Client: A lone tryptophan sits in the helical binding site of my target, the excreted virulence factor EspC from Saccharopolyspora.

The target sequence: MPEHEHPLEALHRGRDAVAESASLQARTPQPSLNELHAFGSAIVGTLAELSQLSSVLAEQVGRFDEQDLERAKTSDHPGDELRLAGTHLARLSHELALAVTDATRYWTAIESVDLHTSGDLRARRQPEA

My starting nanobody: QVQLQESGGGLVQPGGSLRLSCAASGFRITSGVMSWVRQAPGEGREWVSGILVATGDTDYADSVKGRFTIARDNVKNTLYLLMDSLKSDDTAVYYCAKSNSPLNWSDLSLFDSWGQGTQVTVSS

How do they meet?

Consultant: Every structure and binding outcome here is predicted from modeled complexes, not measured. Numbering runs sequentially along each chain, without an antibody scheme.

In the binder's CDR1 loop, R28 forms a salt bridge with target E49, and S31 hydrogen-bonds to target S41. In CDR3, N100 and P102 lie against that target tryptophan, W107. Binder S101 and N104 hydrogen-bond to target E111, while binder D107 pairs with target R122.

Client: Call the best design so far the parent sequence. Does binder W105→M strengthen or weaken the complex?

Consultant: It is predicted to weaken it. This CDR3 tryptophan has no steady target contact, yet the methionine design cannot be placed reliably. The contacts don't explain the loss.

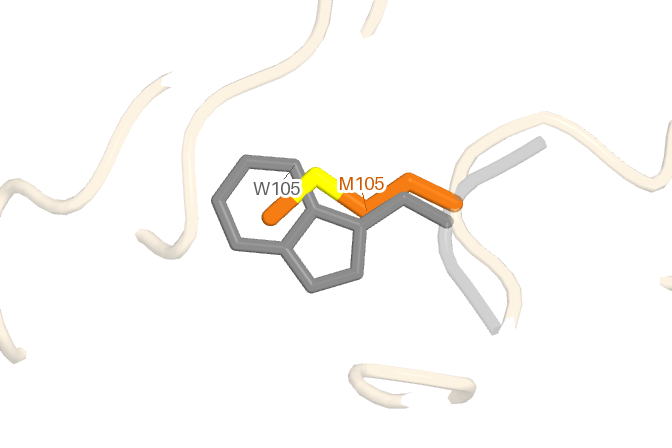
W105→M is shown with the old side chain gray and the new one orange; target residues, blue in close-ups, are too distant to appear. These views use one predicted model apiece and draw its polar contacts as dashes; some don't hold up in repeat predictions, and the text doesn't count them.

Client: Would L103→K be preferred over the parent sequence?

Consultant: No, the parent is expected to bind better. In CDR3, L103 rests against target T108, E111 and S112, whereas lysine yields no dependable pose. Leucine's nonpolar packing may matter more than a possible charge pair with the glutamate.

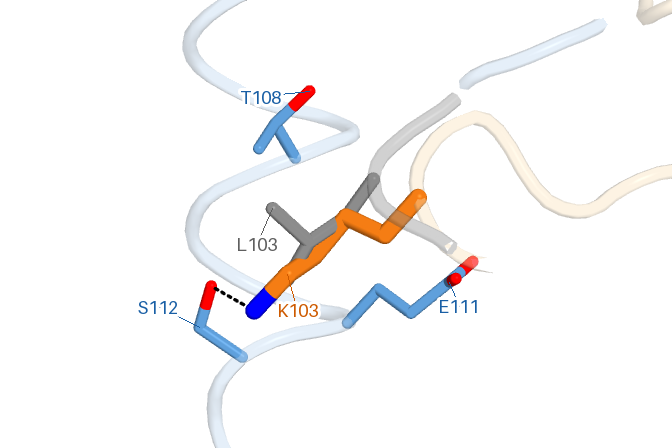
L103→K is shown beside target T108, E111 and S112.

Client: Does combining S31→D with D107→Y help or hurt?

Consultant: It hurts predicted binding. Binder S31 hydrogen-bonds to the side chain and backbone of target S41, and binder D107 bridges to target R122. With both replaced, the pose is uncertain. Adding a charge in CDR1 or removing one in CDR3 could be responsible, and this design cannot separate them.

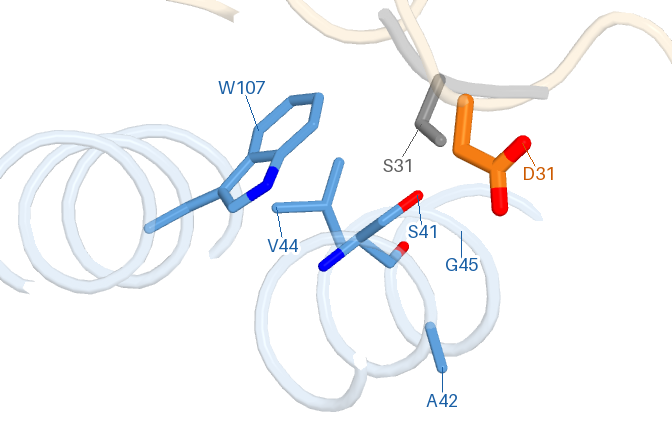
S31→D is shown with target S41, A42, V44, G45 and W107.

Client: I need a binder at least as good as the parent sequence. Does T30→S clear that bar?

Consultant: Yes, and it is predicted to surpass it. Serine keeps threonine's packing against target G45 and E49 and adds a hydrogen bond to E49. Losing the methyl group may let this CDR1 hydroxyl orient more favorably. The edit carries forward.

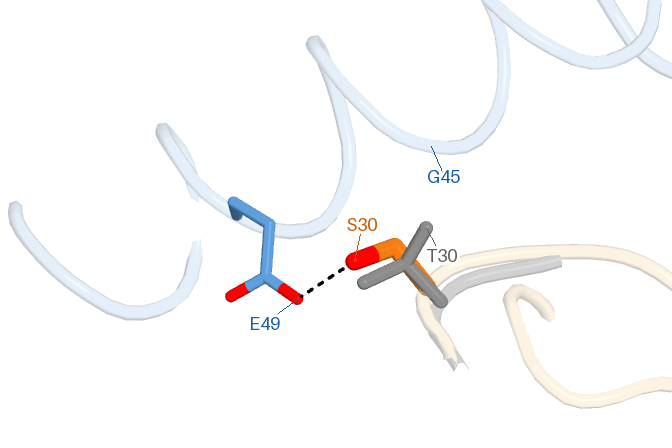
T30→S is shown against target G45 and E49.

Client: On this new parent sequence, does L103→K strengthen or weaken the complex?

Consultant: It weakens the modeled complex greatly. Here leucine lies against target T108, E111 and S112, and its backbone hydrogen-bonds to E111. Lysine again leaves no reliable pose, suggesting that a flexible, charged side chain suits this patch poorly.

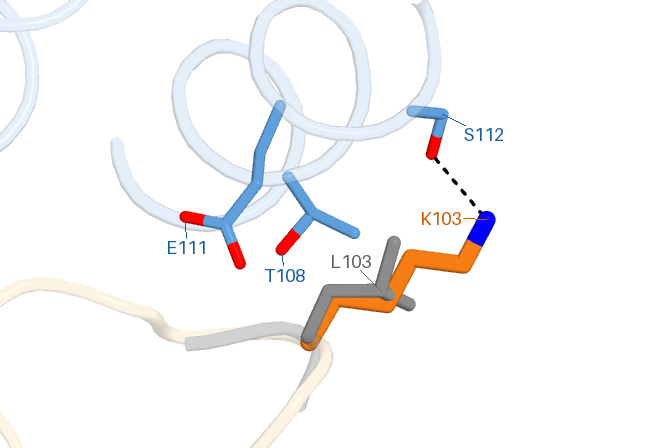
L103→K appears with target T108, E111 and S112.

Client: Would L110→E be preferred for engaging the target?

Consultant: No, the parent sequence has better predicted binding. In CDR3, L110 leans on target R122 and R125, with a backbone hydrogen bond to R125. Glutamate touches R125 and forms a salt bridge there, and binder P102 gains contact with target E111. Apparently that doesn't repay losing the hydrogen bond and the R122 packing.

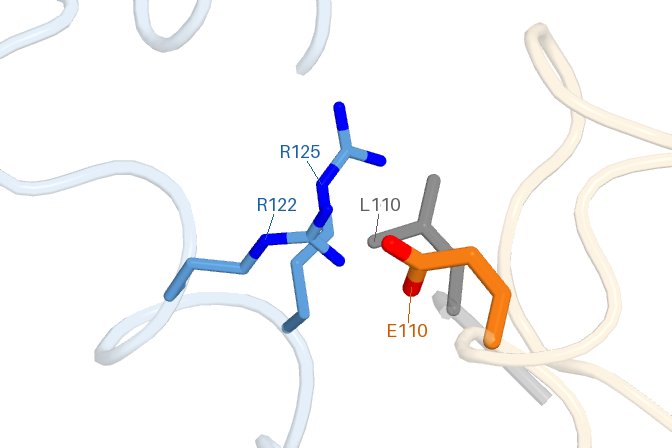
L110→E is shown beside target R122 and R125.

Client: Does L110→D help or hurt?

Consultant: It hurts, according to the predictions. Aspartate loses leucine's contacts with both target arginines and holds none of its own, perhaps because it is too short. Binder P102 trades target T108 for E111, and binder N104 loses its hydrogen bond to that glutamate.

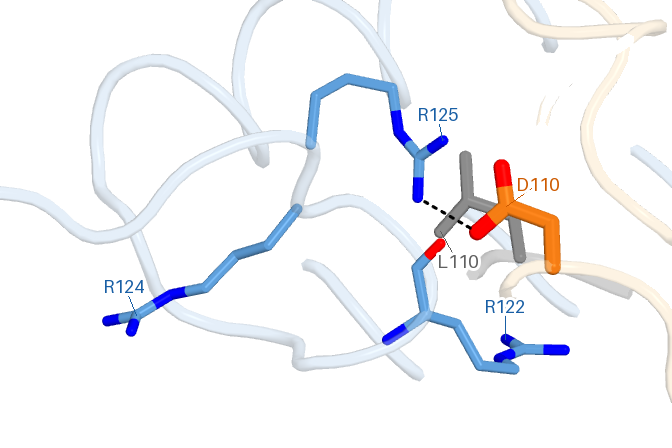
L110→D is shown with target R122, R124 and R125.

Client: Does L110→I at least match the parent sequence?

Consultant: No, its expected binding falls short. Where leucine lies along target R122 and R125, isoleucine gives no trustworthy pose. Taken with the acidic replacements, this suggests that leucine's particular shape matters beyond being nonpolar.

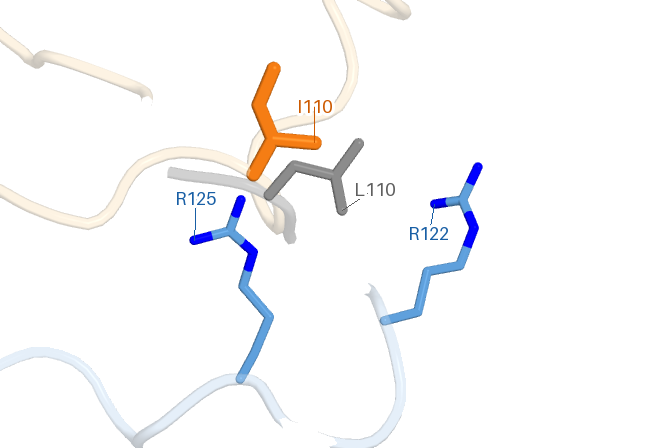
L110→I is laid onto the earlier design's pose beside target R122 and R125.

Client: Does S101→I strengthen or weaken the complex?

Consultant: It is predicted to weaken it severely. This CDR3 serine hydrogen-bonds to target E111, and with isoleucine the binder's placement becomes uncertain. The likely costs are the missing hydroxyl and extra bulk beside a charged group.

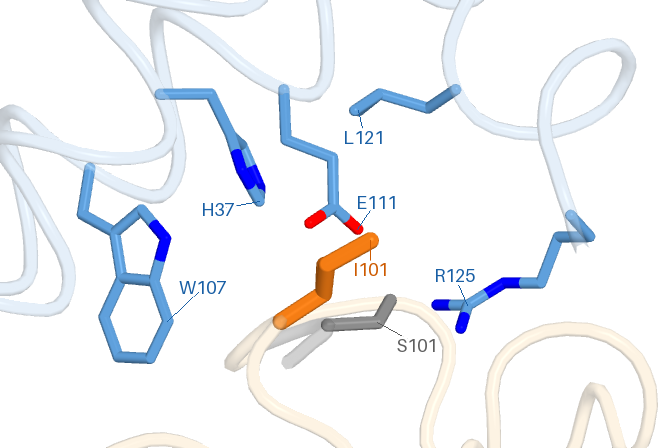
S101→I is laid onto the earlier design's pose among target H37, W107, E111, L121 and R125.

Client: Would N104→R be preferred over the parent sequence?

Consultant: Yes, it is predicted to bind better. In CDR3, asparagine's hydrogen bond to target E111 becomes a salt bridge. The pose also shifts: binder L52 meets target W107 and binder T55 meets target T104, while binder R28 and S30 lose packing against target E49, and S30 against target G45. The gain could reflect the charge pair, the new seating or both. R104 joins S30 in the parent sequence.

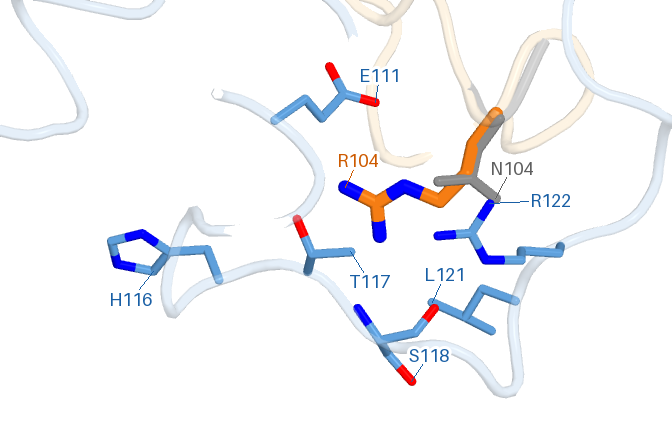
N104→R is shown with the old binder laid onto the new pose, near target E111, H116, T117, S118, L121 and R122.

Client: Does R104→N together with W105→M help or hurt?

Consultant: The pair hurts computed binding. The salt bridge to target E111 reverts to a hydrogen bond, and neither residue at binder position 105 holds a steady target contact. Earlier designs favor both arginine and tryptophan individually, so both edits may contribute.

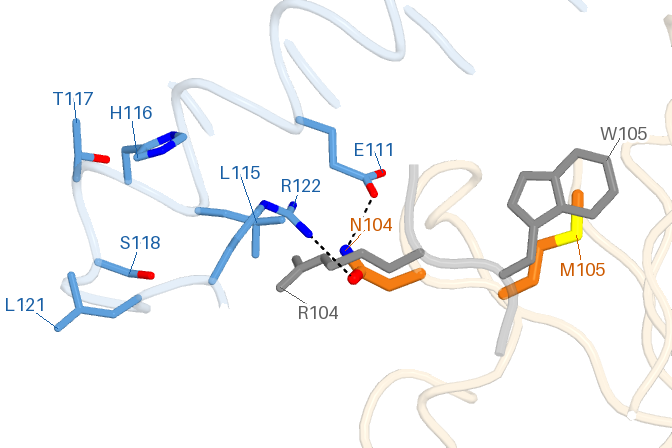
R104→N and W105→M are shown near target E111, L115, H116, T117, S118, L121 and R122.

Client: With the parent sequence as the bar, does A54→Y clear it?

Consultant: No, it is predicted to fall far short. This CDR2 alanine only grazes target V44, A48 and V100, and tyrosine leaves the pose unresolved. The patch is nonpolar, but there may be too little room for an aromatic ring.

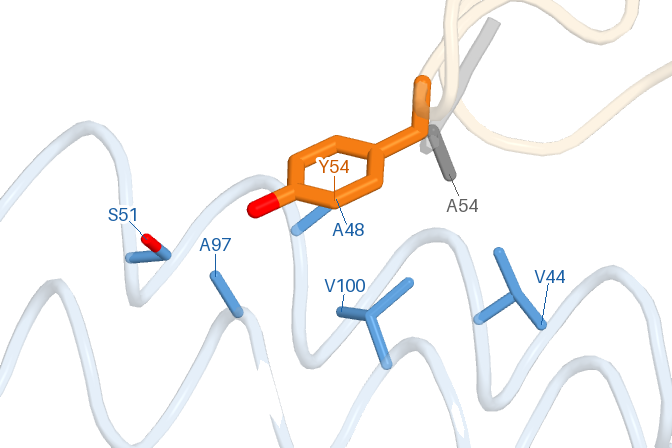
A54→Y is shown with target V44, A48, S51, A97 and V100.

Client: Does S31→T strengthen or weaken the complex?

Consultant: Neither, as predicted binding is about the same. Both residues hydrogen-bond to target S41 through their own backbone, which may explain why the added methyl group is tolerated. Binder P102 loses contact with target T108. The parent sequence keeps serine.

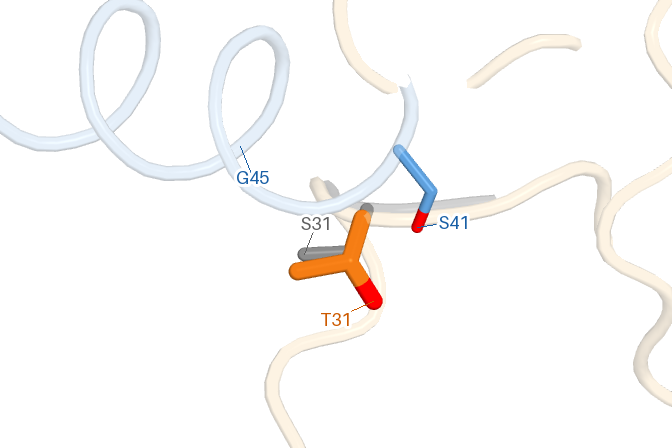
S31→T is shown beside target S41 and G45.

Client: Would a design with G32→A and N100→I be preferred?

Consultant: Yes, it is expected to bind better. In CDR1, alanine only brushes target W107, as glycine does. In CDR3, isoleucine keeps the backbone hydrogen bond to target H37 and adds packing against target L121 and R125. That nonpolar contact is a plausible reason, but neither edit is tested alone.

Binder S31 also gains a hydrogen bond to the backbone of target S41. Binder L52 and T55 lose their packing, and binder L103 loses its backbone bond to target E111. Both edits carry forward.

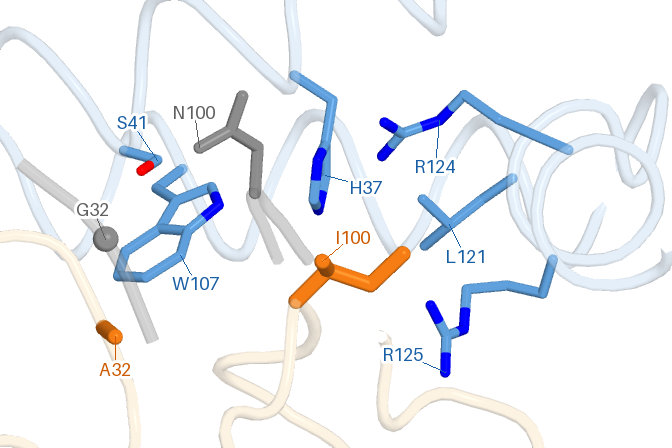
N100→I and G32→A are shown with target H37, S41, W107, L121, R124 and R125.

Client: Does S101→P help or hurt?

Consultant: It hurts predicted binding badly. Proline removes the hydroxyl that bonds to target E111, and no convincing pose emerges. It may also distort CDR3, although the similar result with isoleucine points to a shared need for a small hydrogen-bond donor.

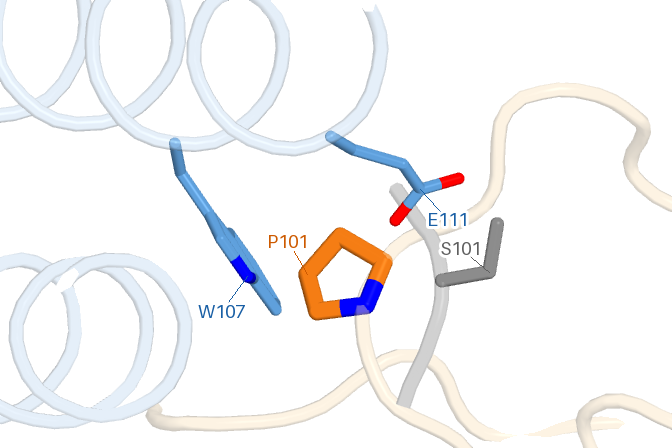
S101→P is laid onto the earlier design's pose beside target W107 and E111.

Client: Which design is best overall?

Consultant: The one carrying T30→S, G32→A, N100→I and N104→R: QVQLQESGGGLVQPGGSLRLSCAASGFRISSAVMSWVRQAPGEGREWVSGILVATGDTDYADSVKGRFTIARDNVKNTLYLLMDSLKSDDTAVYYCAKSISPLRWSDLSLFDSWGQGTQVTVSS

Its predicted binding is far better than the starting nanobody's, with moderate confidence in the interface.

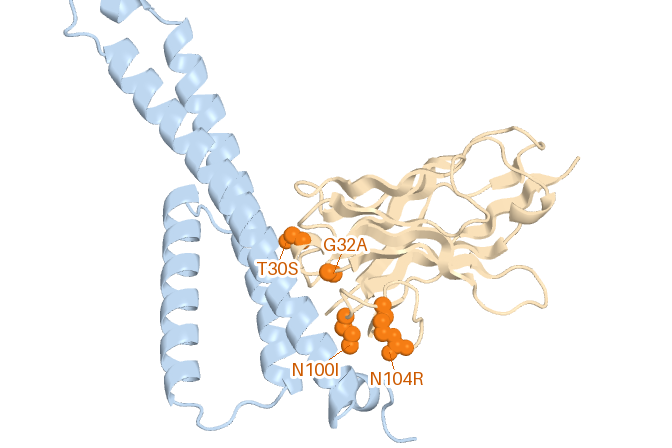
The final complex shows the target in pale blue and the binder in pale orange, with side chains that differ from the start as orange spheres.

Client: So what does this target want from a binder?

Consultant: The predictions favor polar contacts from CDR1: R28 and S30 facing target E49, and serine or threonine at position 31 beside target S41.

In CDR3, they favor a small hydroxyl at 101 for target E111, with P102 and L103 covering the target helix from W107 to S112. Binder D107 and S109 engage target R122, while the backbones of S109 and F111 bond to target R125. Nonpolar I100, introduced alongside A32, reaches target L121 and R125.

Arginine is favored over asparagine at binder position 104, though the reason is uncertain: in the final model it lacks the E111 salt bridge and rests on target L115, close to the like charge of target R122.

On the binder, the predictions favor keeping W105 and L110, although neither holds a steady contact in the final model. They argue against tyrosine's bulk at 54, isoleucine or proline at 101, lysine at 103, acids or isoleucine at 110, and D31 combined with Y107. An opposite charge nearby on the target is not reason enough to give up a well-fitting leucine.